Edits to a minibinder against a Rhodococcus DUF1579 protein

The target is a DUF1579 domain-containing protein from an unclassified Rhodococcus, possibly just one domain of it: MNALGPLLPILGTWNTNGRVVGDGVTVVGTDTYRRLPGESWIAHDVDVVMGTDHVVAHELIGGEHSSGGWAMYAFDSAAQPTLMRLTLQDDATLLLEGDGVRSRLDLRAGTGRMRAEWERVDDGAWAPWMTLTFDRIV

The starting design is an 89-residue minibinder: MRSRLERRLRGVRNLRGARMLELDDDKAIFEVDSPDGILYVTVYLYEAEDPDDEDEFDLYITDEDGNSVPPRLPAKNPQNLAIFINILA

Structure prediction before any mutation:
């Protein structure tokens, strides 16, 4: 069981703004991270509009991933959640990876600001996918 | 007569470190032995707006001191609910 200390800067509700690389599809909405009772899990709620699609997602972050770091479980559809791995790259950067995608989250992109660079595997190689900026509301 | 909640909860299987303490028409409470102490997962059923969709579960988590997360951690089906509870255990 990993301590959540390095993840605590993400807690709160954030205004999300971003775009998909290339076609410029916008991403606008909120991301909310809340600690569950105890010391082991953070609940992450996504509520954004991507282009014209309303995207709502619910995730658990914490525990321990079998390959090291924290686990992230995305409860998006099926009987089994999608499992991704979250690791600390340095004191201000998190890497989330799995299922053909990855995100590098800069926790200190400005006062009350985080920034995520998402990539996805395209034809056997990592390609930029989208860039998000998160501005803290509370 | 069995409630909709009770009928849906029949699909919750393979719980580890958790047990159902209460079951009413409107809610169920599971006690979970977690690494951080005992947690209580209270489960409500919300009707789907589309009649072709199955009703979902809405989850509230509290500890022994009554501290809680703001409401609504949804689980789509009994399998997701069981996995969610087992993740906490």
């Amino acid at each position: 069981m990993n301590a959540l200390g390095p993840l605590l800067p993400i807690l709160g509700t954030w205004n999300t703004n971003g775009r998909v690389v290339g076609d410029g599809v916008t991403v606008v909405g909120t991301d909310t991270y809340r600690r569950l009772p105890g010391e082991s899990w953070i609940a992450h709620d996504v509520d954004v509009v991507m282009g014209t699609d309303h995207v709502v997602a619910h995730e658990l972050i914490g525990g321990e991933h079998s390959s090291g770091g924290w686990a992230m479980y995305a409860f998006d559809s099926a009987a089994q959640p999608t499992l991704m791995r979250l690791t600390l790259q340095d004191d201000a950067t998190l890497l989330l990876e799995g299922d053909g995608v990855r995100s590098r989250l800069d926790l200190r992109a400005g006062t009350g600001r985080m920034r995520a660079e998402w990539e996805r595997v395209d034809d056997g190689a990592w390609a930029p996918w989208m860039t998000l900026t998160f501005d803290r509301i509370v | 007569m069995r409630s909709r909640l009770e009928r849906r909860l029949r699909g919750v299987r393979n719980l580890r470190g958790a047990r159902m303490l209460e079951l009413d028409d409107d809610k169920a409470i599971f006690e979970v032995d977690s690494p951080d102490g005992i947690l209580y997962v209270t489960v409500y059923l919300y009707e789907a707006e589309d009649p072709d969709d199955e009703d979902e579960f809405d989850l509230y988590i509290t500890d022994e001191d009554g501290n809680s997360v703001p409401p609504r951690l949804p689980a789509k089906n009994p399998q997701n609910l069981a996995i969610f509870i087992n993740i906490l255990a």

The site on the target combines strand residues, including Arg34, Trp41, Ala43, His58 to Leu60, Tyr73 and Phe75, with loops running from Leu36 to Ser40 and from Asp76 to Pro81. Every structure and binding outcome here comes from computation, and nothing has been measured. Each mutant is compared with the parent sequence, meaning the best design so far. Edited positions always belong to the binder.

Asp36→Asn, when placed in the parent sequence, is predicted to shift binding unfavorably. In a binder loop, Asp36 hydrogen-bonds to the backbone of target Glu39 and Ser40 and to the Ser40 side chain. Asn keeps the side-chain bond but trades the others for one to the target's Gly38 backbone. A carboxylate may suit this loop better, since both its oxygens can accept from backbone NH groups. Asp stays.

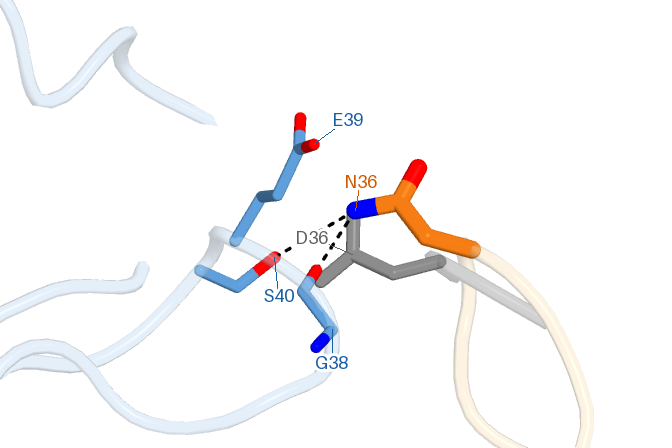
Asp36→Asn beside target Gly38, Glu39 and Ser40, with the old side chain gray, the new one orange and target residues blue. Only one of the repeated predictions is pictured each time, with dashes for its possible hydrogen bonds; the discussion ignores those that don't recur across predictions.

The Lys76→Glu mutant has much lower predicted affinity than the parent sequence. Loop residue Lys76 rests against target Ser77, whereas Glu finds no lasting partner, and contacts shift elsewhere too. The charge reversal may disturb the pose, but so small a lost contact hardly explains the drop. Lys is retained.

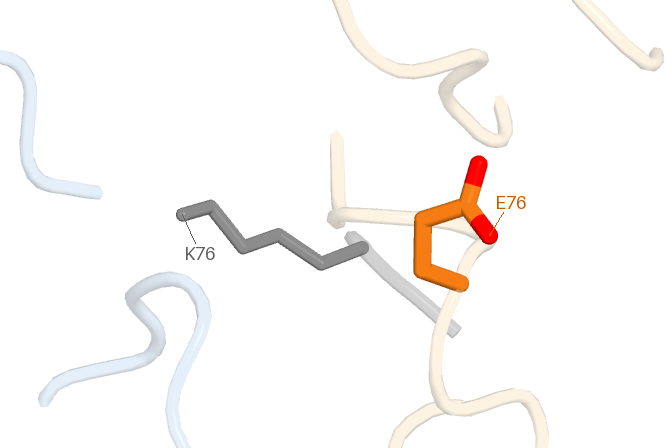
Lys76→Glu, with the old binder overlaid on the new pose and no target residue near enough to draw.

Consider Pro70→Leu with Leu73→Phe, a pair that tends to improve modelled binding. Both lie in the binder's fifth strand. Pro70 makes a backbone hydrogen bond to target Arg34, which Leu only grazes. Leu73 hardly reaches the target, but Phe lies against its Ala43, His58, Glu59, Leu60 and Phe75. The ring plausibly fills an underused, partly hydrophobic surface, though neither edit is tested alone. Both enter the parent sequence.

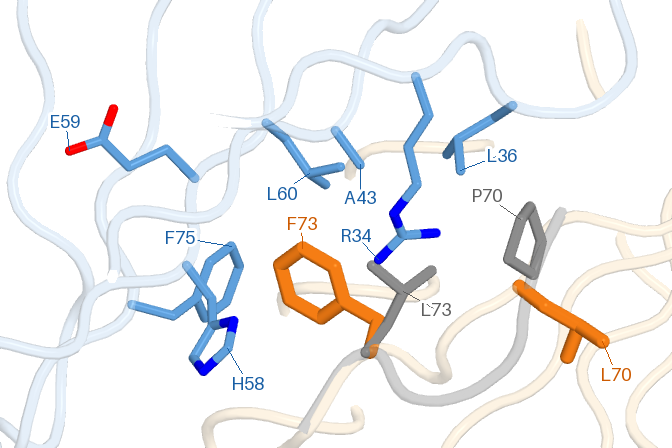
Pro70→Leu and Leu73→Phe with target Arg34, Ala43, His58, Leu60 and Phe75.

Asp24→Ser leaves predicted binding about where it was. Neither side chain at this first-strand position keeps contact with the target, and the edit is not adopted.

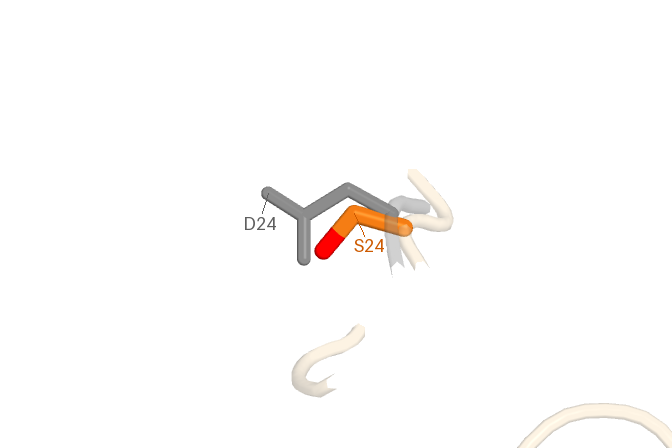
Asp24→Ser, with no target residue within drawing range.

For the Tyr40→Trp mutant, computed affinity is far lower. Neither ring, in the binder's third strand, holds a contact with the target, although binder Asp63 loses its hold on target Pro37. The larger indole might disturb the binder's own packing, but the contacts do not settle the cause. Tyr stays.

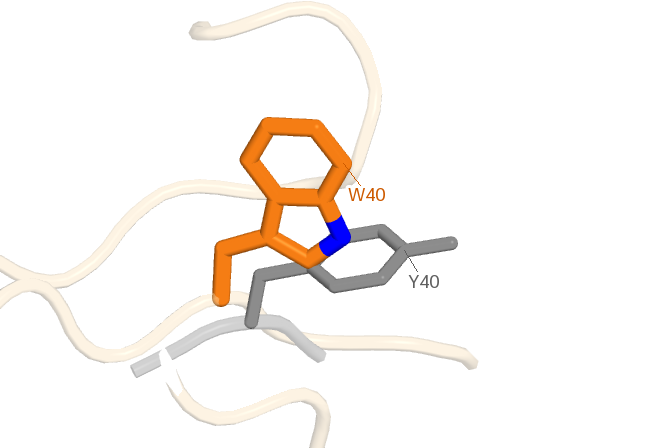
Tyr40→Trp, with no target residue close enough to show.

Consider Asp36→Asn in the current parent sequence, where it is expected to worsen binding greatly. Asn still touches target Gly38 but makes none of Asp's hydrogen bonds to Glu39 and Ser40. Binder Asp63 and Val69 also lose target Pro37 and Arg34, respectively, suggesting that this side of the interface loosens. The edit is discarded.

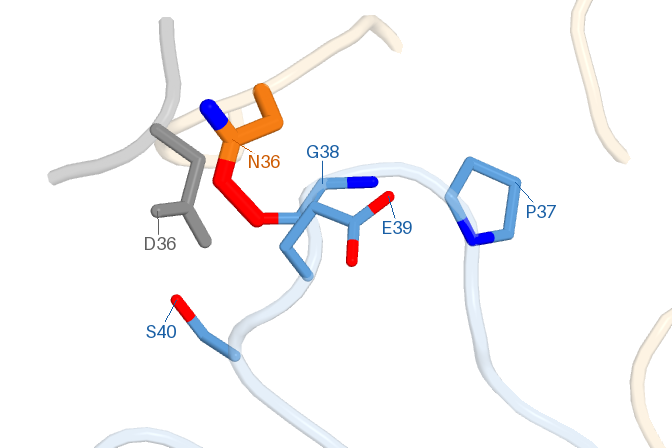
Asp36→Asn next to target Pro37, Gly38, Glu39 and Ser40.

Pro71→Phe shifts predicted binding favorably. Pro71, in the fifth strand, touches target Arg34 and bonds to it through the backbone. Phe instead meets target Ala43, His58, Glu59 and Phe75, much of the surface that binder Phe73 had covered. Binder Arg72 gains a backbone hydrogen bond to target His58, and binder Glu54 bonds to target Ser77. Replacing proline adds a backbone NH as well as a broad ring, which probably lets the strand settle differently against the target. This mutant becomes the parent sequence.

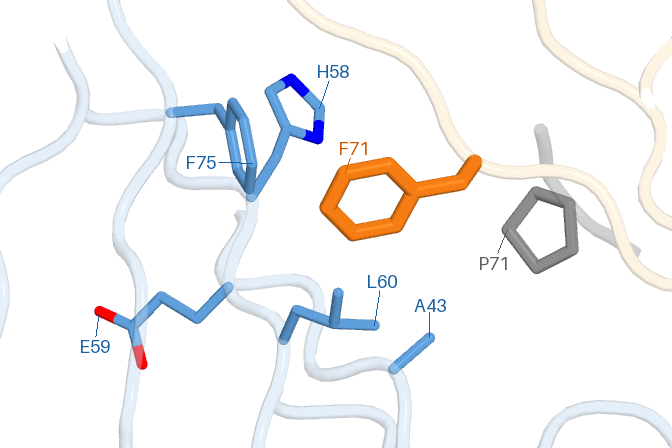
Pro71→Phe with target Ala43, His58, Glu59, Leu60 and Phe75, the old binder overlaid on the new pose.

The mutant carrying Glu54→Thr and Phe71→Ile has lower predicted affinity. The shorter Thr loses the hydrogen bond from the binder's loop to target Ser77. Ile gives up the ring's contacts and merely brushes target Arg34, Leu36 and Ala43. Either loss could be responsible, and neither edit is kept.

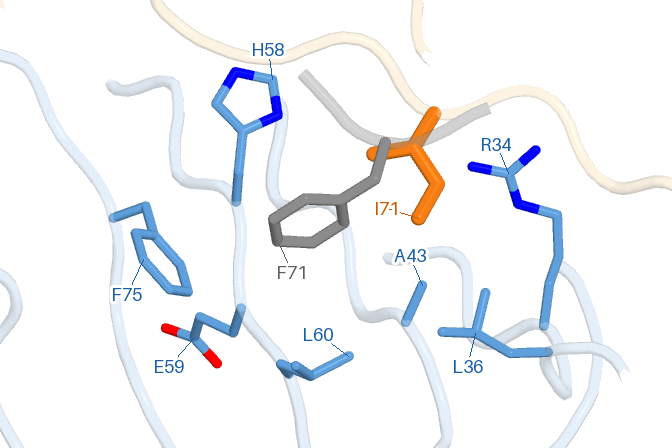
Phe71→Ile amid target Arg34, Leu36, Ala43, His58 and Phe75.

Consider Asp36→Asn in this parent sequence, where it tends to leave modelled binding alone. Asn again loses the bonds to target Glu39 and Ser40, but it bonds to the Gly38 backbone, while binder Leu39 gains contact with target Pro37 and Gly38. These gains may compensate, so the cost of removing the carboxylate seems to depend on context. Asp remains.

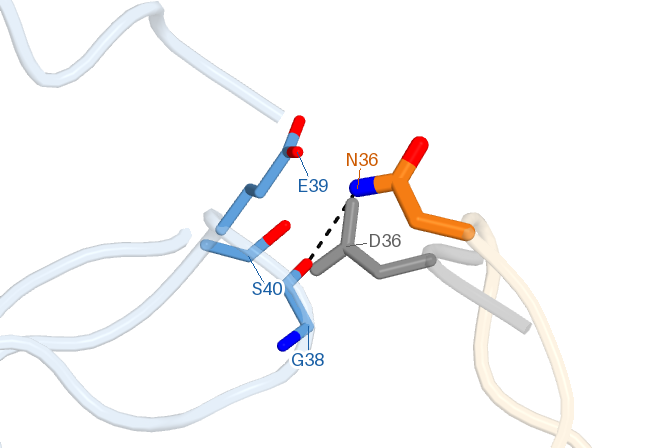
Asp36→Asn alongside target Gly38, Glu39 and Ser40.

Ile87→Leu makes little difference to predicted binding. In the binder's second helix, Ile87 sits against target Trp41 and Tyr73. Leu keeps these, reaches target Leu60 and Phe75, and adds a backbone hydrogen bond to Trp41. This hydrophobic patch apparently accepts either isomer, and extra contacts need not mean a gain. Ile stays.

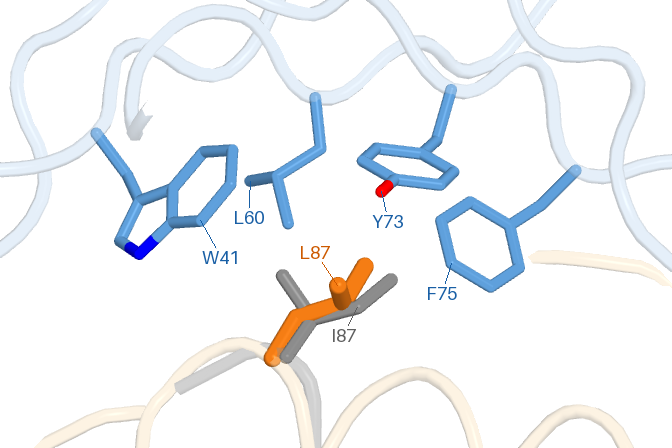
Ile87→Leu against target Trp41, Leu60, Tyr73 and Phe75.

The Tyr46→Asp mutant is similar to the parent sequence in computed affinity. The chemical change is drastic, but this third-strand position has no lasting target contact before or after. It is not carried forward.

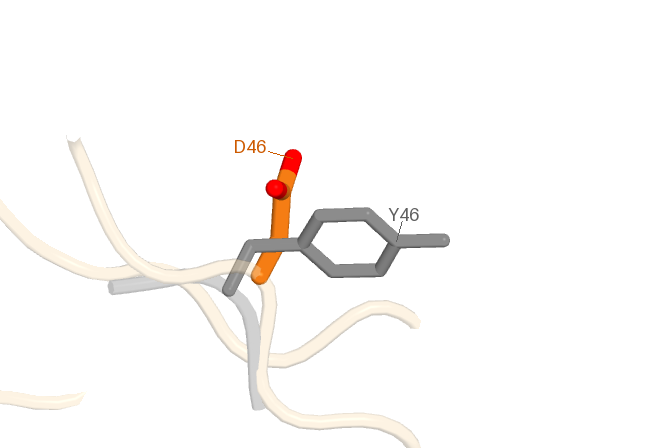
Tyr46→Asp, with no target residue near enough to appear.

Consider Lys76→Glu with Ile87→Leu, which together are expected to leave binding much the same. Here Glu keeps the contact Lys makes with target Ser77, and Leu again adds target Leu60 and the backbone bond to Trp41. A positive charge at 76 is thus not always required, though the tolerance could come from the newer parent sequence or from Leu87. Neither edit is adopted.

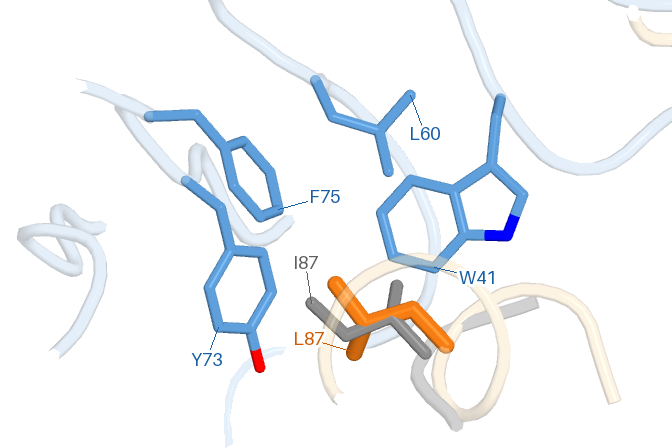
Ile87→Leu near target Trp41, Leu60, Tyr73 and Phe75.

Phe73→Met leaves predicted binding essentially unchanged. With binder Phe71 present, Phe73 leans only on target Phe75, and Met does likewise. Binder Arg72 loses its backbone bond to target His58, while binder Phe71 and Ile87 reach target Leu60. A flexible hydrophobic side chain seems sufficient here, but the parent sequence keeps Phe.

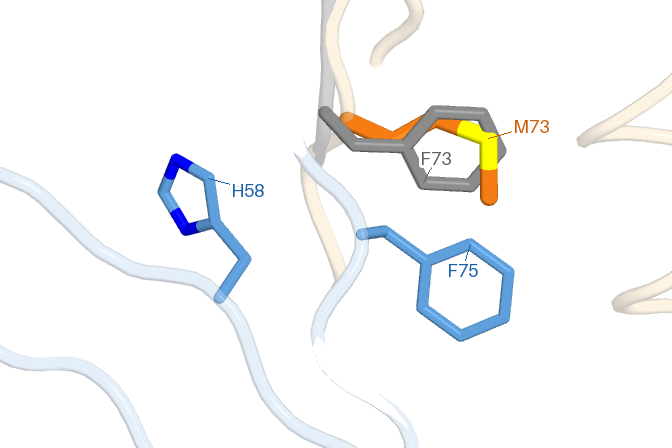
Phe73→Met with target His58 and Phe75.

The mutant combining Asp36→Gln and Phe84→Trp has lower modelled affinity. Gln still bonds to target Ser40 but loses Asp's bonds to the loop backbone. In the second helix, Trp covers target Leu60 and Phe75 just as Phe does, so its bulk brings no new partner. The effects cannot be separated, and both edits are dropped.

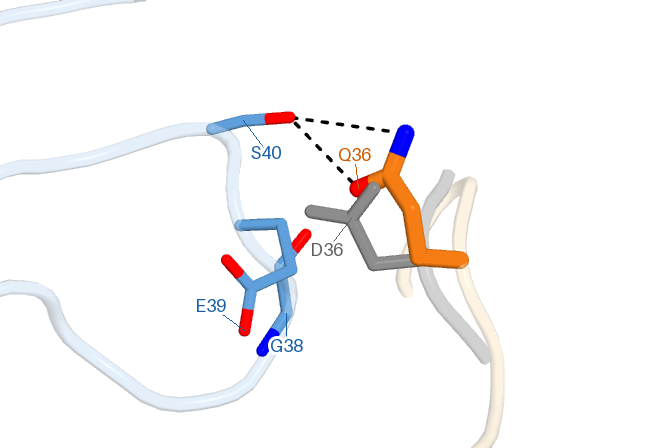
Asp36→Gln by target Gly38, Glu39 and Ser40.

Consider Asp26→Glu with Ile87→Leu, which tends to leave predicted binding as it is. Loop position 26 stays clear of the target with either acid, and Leu87 once more adds target Leu60 and the backbone bond to Trp41 without evident benefit. The parent sequence stands.

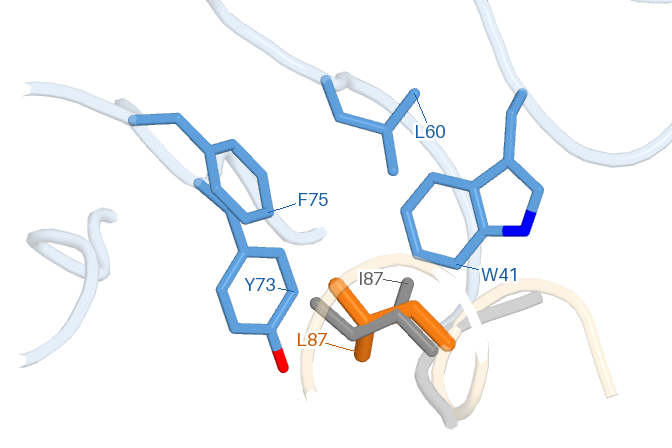
Ile87→Leu among target Trp41, Leu60, Tyr73 and Phe75.

Leu70→Trp and Leu88→Ile, placed together in the parent sequence, shift computed binding unfavorably. In this parent, Leu70 makes a backbone hydrogen bond to target Arg34, whereas Trp scarcely meets that residue. Near the end of the second helix, Ile88 touches target Trp41 as Leu does. The lost bond is a plausible cause, but β-branched Ile also suits helices less well. Neither is kept.

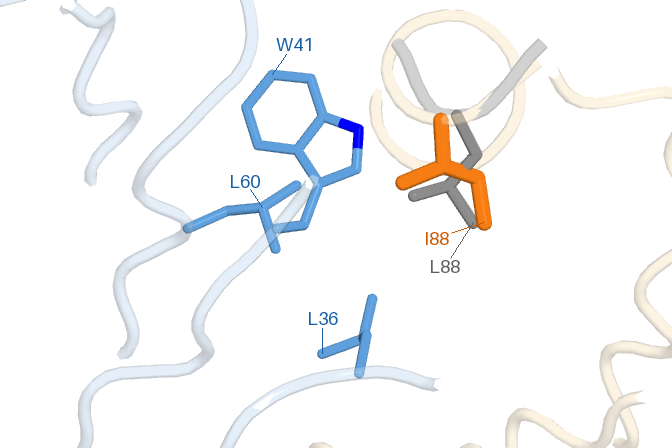
Leu88→Ile with target Leu36, Trp41 and Leu60.

For the Phe71→Tyr mutant, predicted affinity is lower. Tyr still lies against target Ala43 and His58 and gains hydrogen bonds to the backbone of His58 and Glu59, but it loses target Phe75. Binder Arg72 and Pro74 also lose side contacts with target His58 and Ser77, respectively. The new bonds may not repay the cost of burying a hydroxyl and shifting the ring. Phe stays.

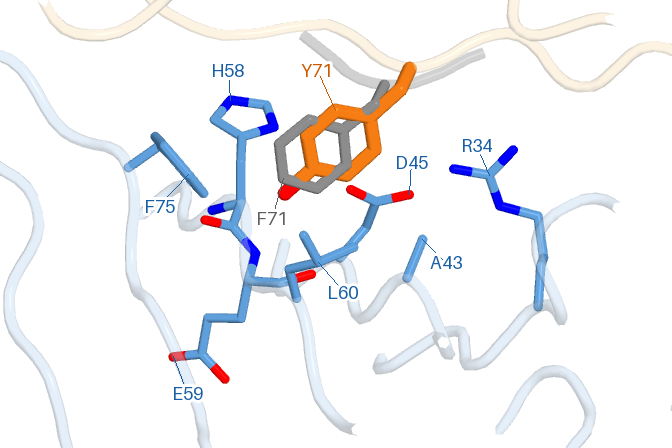
Phe71→Tyr surrounded by target Ala43, His58, Glu59, Leu60 and Phe75.

The best design overall carries Pro70→Leu, Pro71→Phe and Leu73→Phe. It is predicted to bind far better than the starting design, with a confidently modelled interface: MRSRLERRLRGVRNLRGARMLELDDDKAIFEVDSPDGILYVTVYLYEAEDPDDEDEFDLYITDEDGNSVLFRFPAKNPQNLAIFINILA

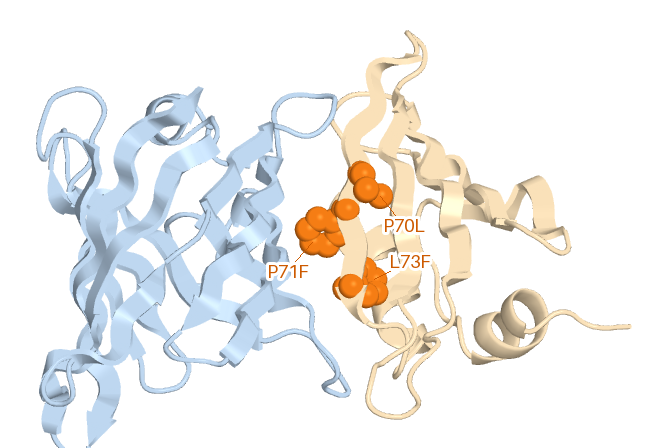
The final complex, with the target pale blue, the binder pale orange and side chains that differ from the start as orange spheres.

For this target, the predictions favor a binder strand that makes backbone hydrogen bonds to target Arg34 and His58 and presents Phe at 71 to target Ala43, His58, Glu59 and Phe75. Binder position 73 takes a large hydrophobic side chain, either Phe or Met. The binder's helix supplies Phe84, Ile or Leu at 87, and Leu88 to the hydrophobic patch of target Trp41, Leu60, Tyr73 and Phe75. At the edges, Asp36 is the most dependable partner tried for the target's Gly38 to Ser40 loop, and Glu54 and Lys76 meet target Ser77.

The predictions argue against Pro or Tyr at binder position 71 and Trp at 40, and they make Asn36 and Glu76 risky, depending on context. Thr54 with Ile71, Gln36 with Trp84, and Trp70 with Ile88 are disfavored only as pairs. Edits at 24, 26 and 46, which make no lasting target contact, bring no predicted gain.